# Fitting an antibody to a winged helix DNA-binding protein

This site poses a mixed chemical problem: aromatic rings lie among acidic and basic side chains, so a binder must cover greasy patches while satisfying the charges beside them. Every structure and effect on binding here is a computer prediction, not a measurement.

Target: MSESHNDDVLWIMHMIMHRYRAKQFELLRDGNYDITHMEAKVLSYLGRYPGAVQGDLSRFMERDKAQLARLIKGLRDKSLLTSDPDAVDRRIMRLTLTEAGREVKKIMHLQGQELKKVAIEGLSEEEHQQLLSLVRRVYDNFEQQ

Starting antibody Fv: VH: EVQLLESGGDLIQPGGSLRLSCAASGVRLSKHPVSWVRQAPGKGLEWVSIISAAGNTGYADSVKGRFTISRDNSKNTLYLQMHSLRAEDTAVYYCARHSFELNEVVWGKGTTVTVSS VL: DIVMTQSPSFLSASVGDRVTITCRASQGIDDSLAWYQQKPGKAPKLLIQASDTLASGVPSRFSGSGSGTEFTLTISSLQPEDFATYYCQQFSAYSTTFGQGTKVEIK

The two are predicted to dock like this:
Amino acid sequence: MSESHNDDVLWIMHMIMHRYRAKQFELLRDGNYDITHMEAKVLSYLGRYPGAVQGDLSRFMERDKAQLARLIKGLRDKSLLTSDPDAVDRRIMRLTLTEAGREVKKIMHLQGQELKKVAIEGLSEEEHQQLLSLVRRVYDNFEQQ
Amino acid sequence: EVQLLESGGDLIQPGGSLRLSCAASGVRLSKHPVSWVRQAPGKGLEWVSIISAAGNTGYADSVKGRFTISRDNSKNTLYLQMHSLRAEDTAVYYCARHSFELNEVVWGKGTTVTVSS
Amino acid sequence: DIVMTQSPSFLSASVGDRVTITCRASQGIDDSLAWYQQKPGKAPKLLIQASDTLASGVPSRFSGSGSGTEFTLTISSLQPEDFATYYCQQFSAYSTTFGQGTKVEIK
């Protein structure tokens, strides 16, 4: 009862991201890509950090090894990434995007830029900067945890 | 507000050792890749070393075997242990925290290492 | 290591000019490239991440493009505060190497 009133801001942020993800999924499906939000997050990470080990990805995704293994298997079955044992420590699996995986990541990036334009439509430049500043302050509170 | 503060730079003779520190506030270093980058006087930026969130490390060829990057998560501090220093290691050394989520890199102010006789 | 080559190394331009700096990678790096601005005595400042994504708080006159091996940083209308040295950096490998820099001076 007493602790739930702060959820109005976080609740609205949650609903914004829910609608954003639904639209992104619709756009990917219409483009013949069957990619979940979590799979898209994996592709984005690997595109920036090619050859990343599974441990890096596990920490970024905040998921345990079994959950991550299922995501990785799904992406491998779709030929969007490959995994290879590390040359030095063969217990470590290094993950790399395929050409198809890089193309999906590029499409997701372009779609995200378009959805950003929709999201901020009607905001003045001043309003946009104020919103960014306030949301960044909220984000920073969690970075100290 | 995220801040990085380097320390440990000094004047030292060739062959000497130094340990640089980068203390972080406003962010947990364990959540993101963190790197050392140096800049010799009048020269460009040169990547030195990186440690990932999971602890995997990488080194520039020019420093392999002589430098060791590490992170103490309990102290929220990044380190660069330097051995067998050479004149060409003279530079301002920066630490940098990379945030994929925010499309951002936060740099420290730098600490100066001078290696000369 | 992946070698990053910038051109030009030096550029002189007037306020209001459109400025273009290129960066070439010795092998394919997809879009794993960032652009930085550095003013004398200061730490570098991130401008562009992922080849074309503008960093927070960076003026919209800055833009990036490219993928694979060839990348471009563009300043659409040069301002007095934009004279600086610009660097590209690749993140395709753990050896996240930099270009040699492009110094931009105002005429």
């Amino acid at each position: 009862m007493s602790e739930s009133h702060n959820d109005d801001v976080l609740w609205i942020m949650h609903m914004i991201m829910h609608r954003y993800r639904a639209k992104q999924f619709e756009l990917l499906r219409d483009g013949n890509y069957d990619i979940t939000h979590m799979e898209a997050k994996v592709l984005s990470y690997l595109g920036r950090y090619p050859g990343a080990v599974q441990g890096d990805l596990s920490r970024f995704m905040e998921r345990d090894k079994a959950q991550l293994a299922r995501l990785i298997k799904g992406l491998r079955d779709k030929s969007l990434l490959t995994s290879d044992p590390d040359a030095v420590d063969r217990r470590i699996m290094r993950l790399t995007l395929t050409e198809a995986g890089r193309e999906v990541k590029k499409i997701m990036h372009l779609q995200g830029q378009e959805l950003k334009k929709v999201a901020i439509e009607g905001l003045s430049e001043e309003e946009h900067q104020q919103l960014l500043s306030l949301v960044r302050r909220v984000y920073d509170n969690f970075e100290q945890q | 507000e995220v801040q990085l503060l380097e320390s440990g730079g000094d004047l030292i003779q060739p062959g000497g050792s130094l340990r640089l520190s980068c203390a972080a506030s406003g962010v947990r270093l364990s959540k993101h890749p963190v790197s050392w980058v140096r800049q010799a006087p009048g020269k460009g930026l040169e990547w030195v070393s990186i440690i990932s969130a999971a602890g995997n490390t990488g080194y520039a060829d020019s420093v392999k075997g002589r430098f060791t990057i590490s992170r103490d998560n309990s102290k929220n501090t990044l380190y660069l242990q330097m051995h067998s220093l050479r004149a060409e290691d003279t530079a301002v050394y920066y630490c940098a925290r990379h945030s994929f989520e925010l499309n951002e890199v936060v740099w420290g102010k730098g600490t100066t290492v001078t290696v000369s006789s | 290591d992946i070698v990053m080559t910038q051109s030009p190394s030096f550029l002189s331009a007037s306020v209001g000019d459109r400025v273009t700096i290129t960066c070439r990678a010795s092998q394919g790096i997809d879009d794993s490239l960032a652009w930085y601005q550095q003013k004398p005595g200061k730490a570098p400042k991130l401008l562009i991440q992922a080849s074309d994504t503008l960093a927070s708080g960076v003026p919209s006159r800055f833009s990036g493009s490219g993928s694979g091996t060839e990348f471009t940083l563009t300043i659409s209308s040069l301002q007095p505060e934009d004279f600086a040295t610009y660097y590209c950096q690749q993140f395709s490998a753990y050896s996240t190497t930099f270009g040699q820099g492009t110094k931009v001076e105002i005429k």

H: and L: mark the binder's heavy and light chains, and unprefixed residues are the target's. Numbering is sequential along each chain, not an antibody scheme. Each variant is made from, and compared with, the running best.

## H:K31→D / L:D52→H

Q: Keep, cut or indifferent?

A: Indifferent; predicted binding is about flat. In CDR-H1, lysine grazes F142, E143 and Q145, while aspartate grazes R59. Both residues at L:52 only brush H109. Hydrogen bonds from H:H32 to E143 and H:E101 to Y139 disappear, but so does the like-charge approach of H:E101 to E143, which may compensate.

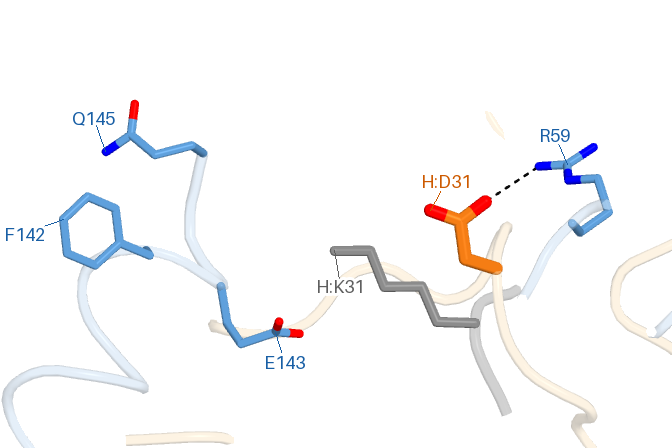
H:K31→D near R59, F142, E143 and Q145, with the old side chain gray, the new orange and target residues blue. Here and below, any dashes link polar atoms that lie close in one sampled model; the text goes by what most predictions agree on, which may be fewer bonds.

## H:K31→R / L:D30→Y

Q: If the running best acquires these, which way would binding move?

A: Sharply upward, the prediction says, and this becomes the running best. Arginine forms salt bridges with E62 and E143 that lysine lacked. In CDR-L1, tyrosine rests against R102, which aspartate hardly reached, and L:A93 gains a backbone hydrogen bond with P50. Longer reach may help, but neither substitution is tested alone.

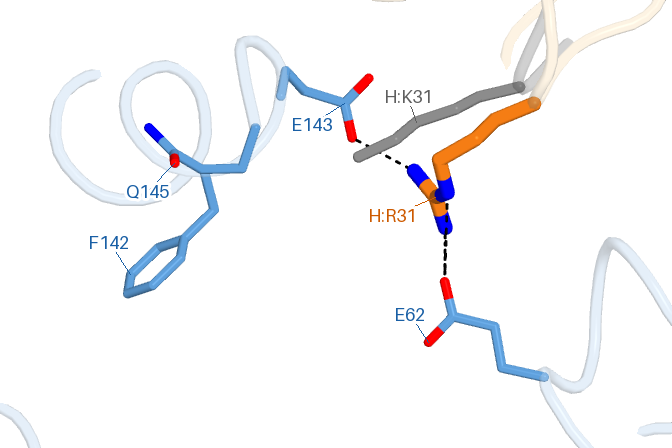
H:K31→R beside E62, F142, E143 and Q145.

## H:R28→F / L:S32→K

Q: Does this pair help or harm binding?

A: It harms predicted binding greatly. H:R28 bonds backbone to backbone with E143 and lies against Q144 and Q145; phenylalanine keeps only Q145. Lysine loses serine's contact with P50. The pose shifts, and H:R31's bridge to E143 breaks. Either substitution could be responsible.

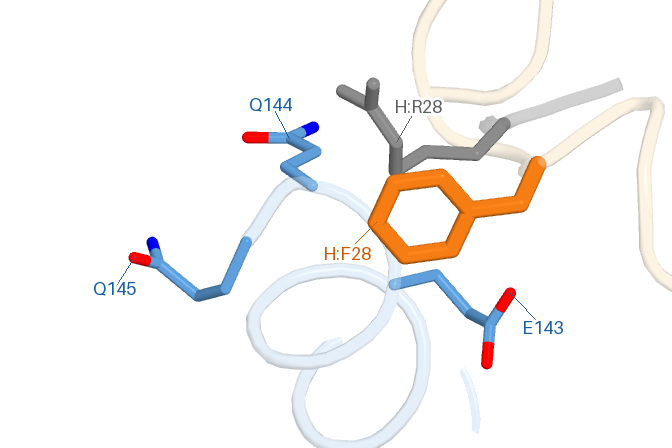
H:R28→F beside E143, Q144 and Q145.

## H:V27→L / H:R28→P

Q: Is binding tightened or loosened?

A: Loosened, as modelled. H:V27 touches E143 and H:R28 holds the target's tail, whereas neither replacement makes lasting contact. Proline lacks an amide hydrogen and restricts the backbone, which may disrupt this loop, though leucine could share the blame.

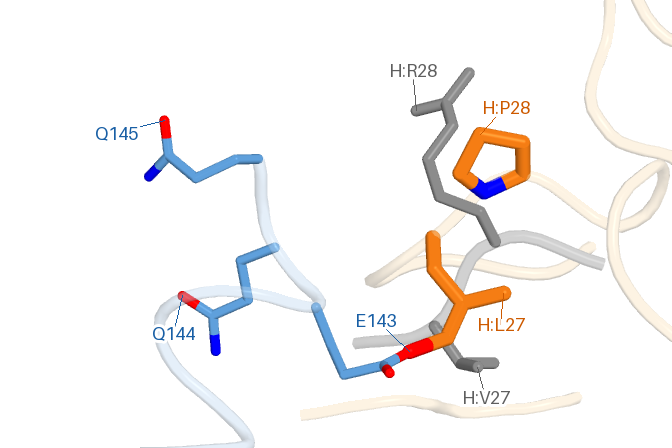
H:V27→L / H:R28→P near E143, Q144 and Q145.

## H:P33→V / H:N56→V

Q: What is the impact on binding strength?

A: Predicted strength increases, giving a new running best. H:V33 loses proline's faint touch on Y49. In CDR-H2, asparagine only skims V53 and D56, while valine settles against V53, and H:A53 gains a backbone hydrogen bond to D56. The nonpolar pairing plausibly helps, but the credit cannot be divided.

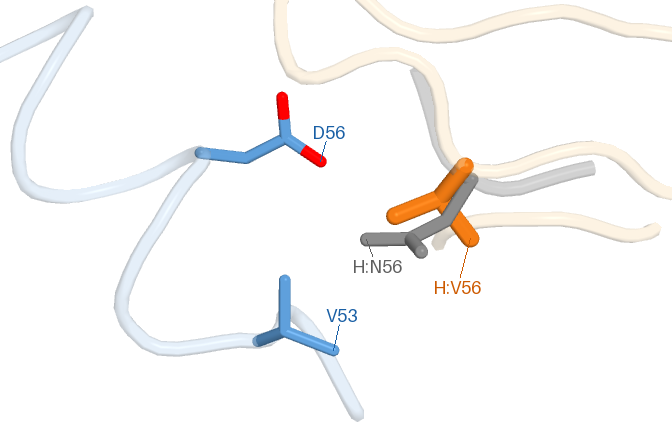
H:N56→V beside V53 and D56.

## H:A53→L

Q: Do we lose affinity?

A: No, predicted affinity rises, and leucine joins the running best. It keeps alanine's backbone hydrogen bond to D56, adds one to R59, and nestles against R59 and F60. The longer side chain probably covers nonpolar surface that a methyl group leaves bare.

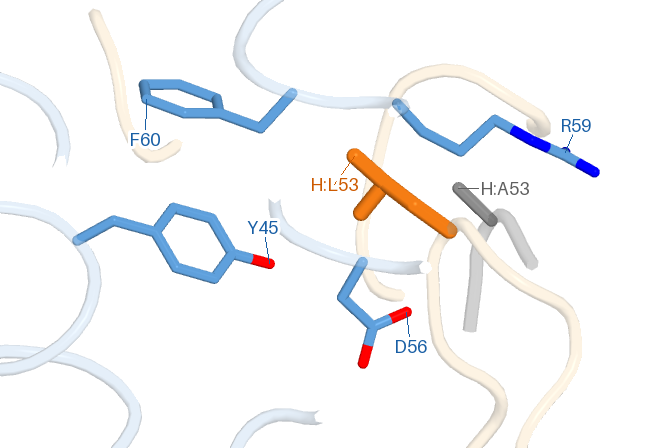
H:A53→L among Y45, D56, R59 and F60.

## H:F100→L / L:Y94→T

Q: Should these be kept or cut, or is it a toss-up?

A: A toss-up; computed binding hardly moves. In CDR-H3, leucine retains phenylalanine's contacts with Y45, R48 and F60, losing S44. In CDR-L3, threonine gives up tyrosine's hydrogen bonds to V53 and D56 and scarcely reaches R94. New packing elsewhere on V53 and Y49 may offset this.

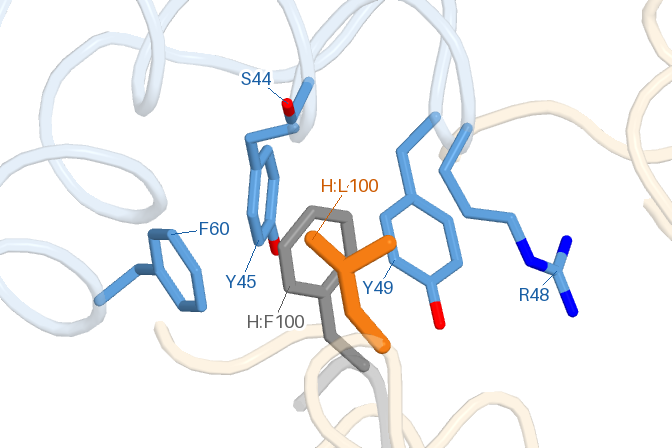
H:F100→L among S44, Y45, R48, Y49 and F60.

## L:F91→M

Q: Which direction would binding take?

A: Probably nowhere, by the prediction. This CDR-L3 phenylalanine only grazes R48 and P50. Flexible methionine leans on Y49 instead, but the extra contact brings no evident benefit.

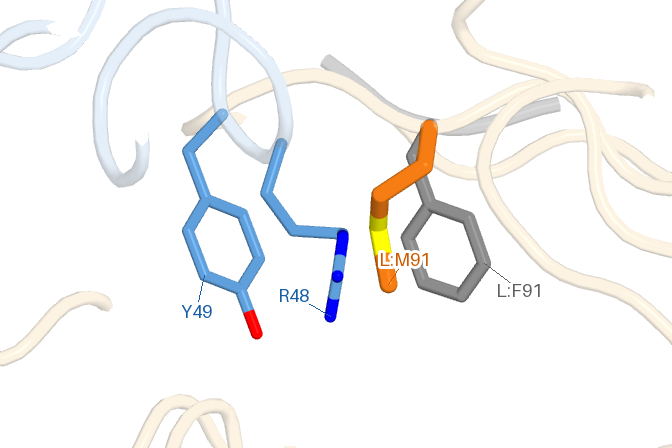
L:F91→M near R48 and Y49.

## L:Y94→T

Q: On its own, does this help or harm?

A: Neither, really; modelled binding holds. Tyrosine lies across A52, V53, D56 and R94, hydrogen bonding to D56 and the V53 backbone. Threonine touches only R94. That so much can go suggests a visibly busy residue need not be essential.

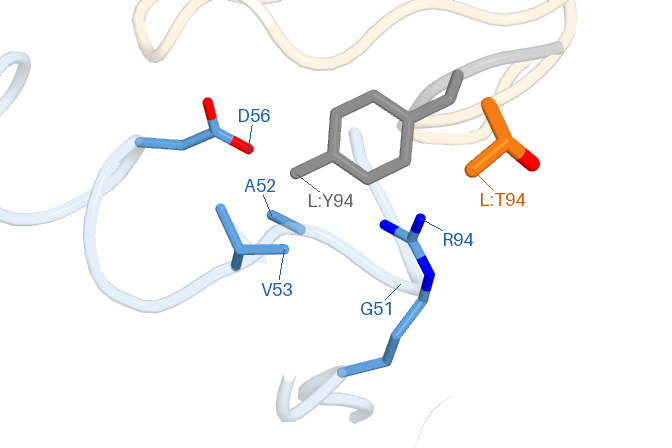
L:Y94→T near A52, V53, D56 and R94.

## H:F100→V

Q: Does this tighten or loosen binding?

A: Seemingly neither, in the prediction. Valine keeps Y45, R48 and F60 and trades S44 for Y49. Since leucine is also tolerated, this patch appears to accept nonpolar side chains with or without a ring.

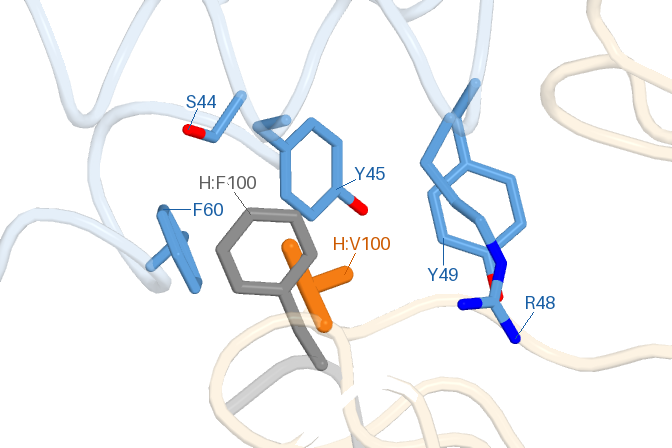
H:F100→V among S44, Y45, R48, Y49 and F60.

## L:Q49→E

Q: How is binding strength affected?

A: Predicted strength is essentially unchanged. This framework glutamine rests on R48, and glutamate forms a salt bridge with it. The cost of stripping water from the charges may cancel their attraction.

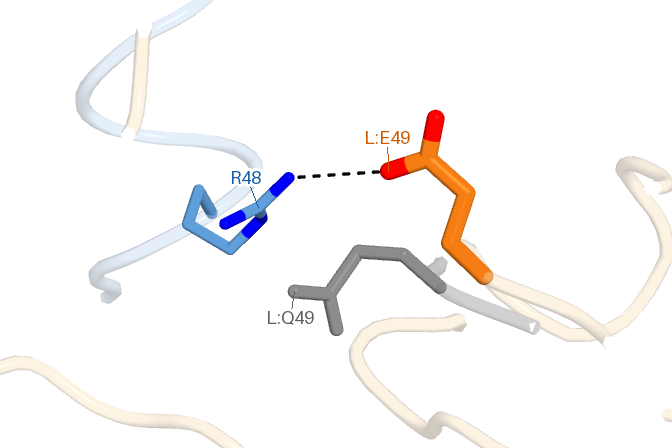
L:Q49→E beside R48.

## H:A54→T

Q: Does this cost affinity?

A: Yes, predicted affinity falls. Threonine keeps alanine's packing on G55 and D56 and its backbone bond to D56, and adds a side-chain hydrogen bond there. However, L:A93 loses contact with Y49, G51 and A52. The branched side chain may disturb the wider fit, though local contacts don't explain the drop.

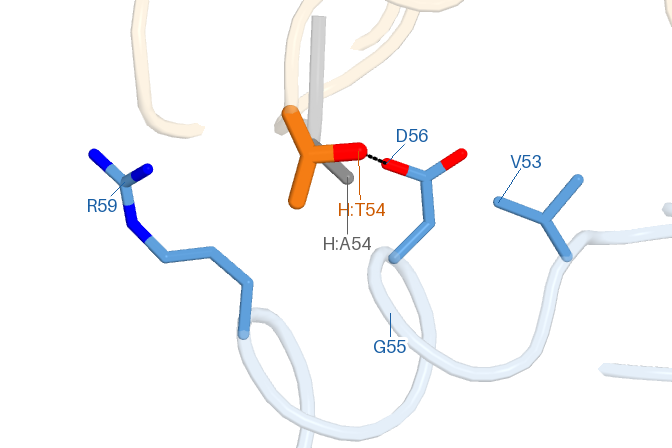
H:A54→T near V53, G55, D56 and R59.

## H:R31→K / L:Y30→D

Q: What is the call: keep, cut or indifferent?

A: Indifferent; predicted binding stays level. H:R31, by now hydrogen bonded to the Q145 backbone, gives way to a lysine that only brushes E62 and Q145. Aspartate keeps tyrosine's contact with R102 and adds a salt bridge. This reverses the earlier large gain's substitutions, so their value seems to depend on the surrounding design.

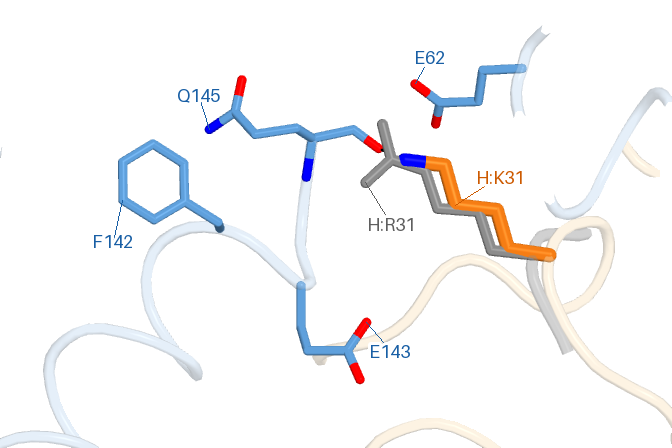
H:R31→K near E62, F142, E143 and Q145.

## H:L53→H

Q: Where would this move binding?

A: Most likely nowhere, as computed. Histidine loses leucine's hold on R59 but keeps F60 and the backbone bond to D56. It also meets Y49 and hydrogen bonds to Y45, apparently an even exchange.

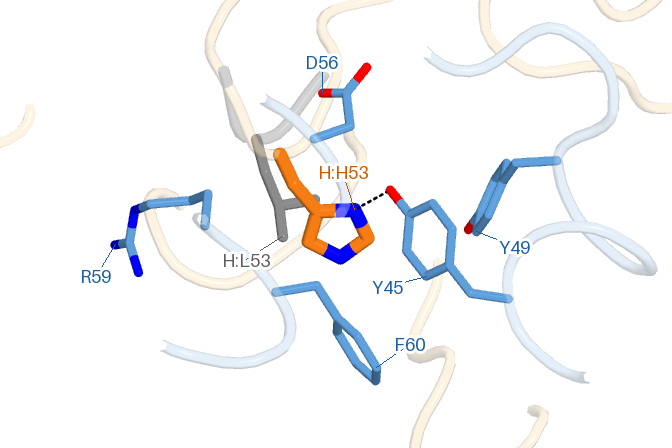
H:L53→H among Y45, Y49, D56, R59 and F60.

## H:L53→V

Q: Is this a help or a harm?

A: A harm to predicted binding. Valine still touches R59 and bonds to D56, but loses F60 and the backbone bond to R59. Leucine and histidine both reach F60, while alanine and valine do not, so reach seems to matter more than greasiness.

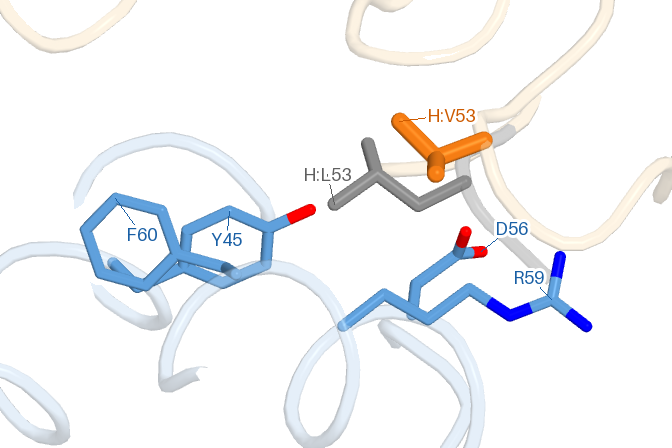
H:L53→V among Y45, D56, R59 and F60.

## L:Q49→S

Q: Is the result tighter or looser?

A: Neither, by the look of the prediction. Serine hardly reaches R48, where glutamine makes steady contact. With glutamate also neutral, this contact seems to contribute little.

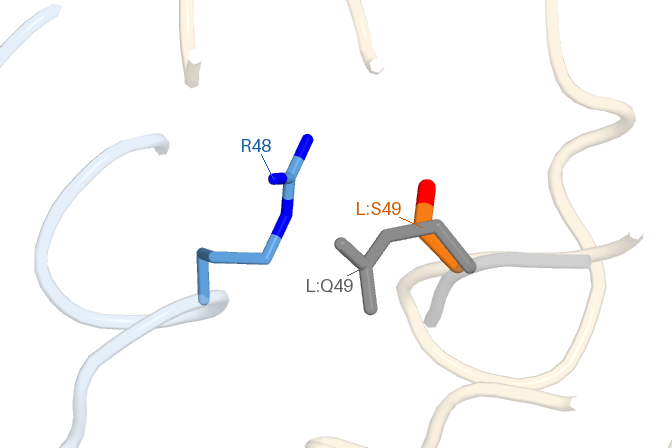
L:Q49→S near R48.

## The resulting design

The overall best carries H:K31→R / H:P33→V / H:A53→L / H:N56→V / L:D30→Y. It is predicted to bind far better than the start, with a confidently modelled interface.

Final sequence: VH: EVQLLESGGDLIQPGGSLRLSCAASGVRLSRHVVSWVRQAPGKGLEWVSIISLAGVTGYADSVKGRFTISRDNSKNTLYLQMHSLRAEDTAVYYCARHSFELNEVVWGKGTTVTVSS VL: DIVMTQSPSFLSASVGDRVTITCRASQGIYDSLAWYQQKPGKAPKLLIQASDTLASGVPSRFSGSGSGTEFTLTISSLQPEDFATYYCQQFSAYSTTFGQGTKVEIK

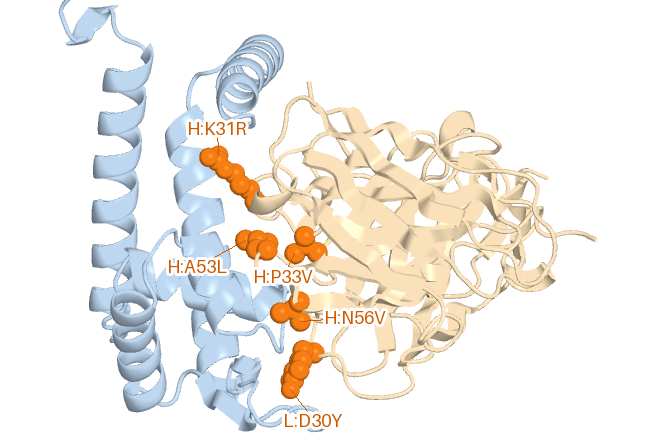
The final complex, with the target pale blue, the binder pale orange and side chains that differ from the start as orange spheres.

## What this target wants

The predictions favor a side chain at H:53 long enough to reach F60, such as leucine or histidine, beside a small alanine at H:54 against G55 and D56. They favor keeping H:V27 and H:R28 at the target's tail, L:S32 near G47 and P50, and valines at H:33 and H:56, although these are tested only in pairs.

H:100 covers Y45, R48 and F60 with any nonpolar side chain tried. The salt bridges from H:E104 to R136 and from L:D31 to R102 and K105 also line the interface, but go untested. H:R31 with L:Y30 helps early and later proves replaceable, while L:49, L:91 and L:94 tolerate change.

The predictions argue against short side chains at H:53, threonine at H:54, and the tested pairs that replace H:R28. An added hydrogen bond or salt bridge does not, by itself, promise better predicted binding.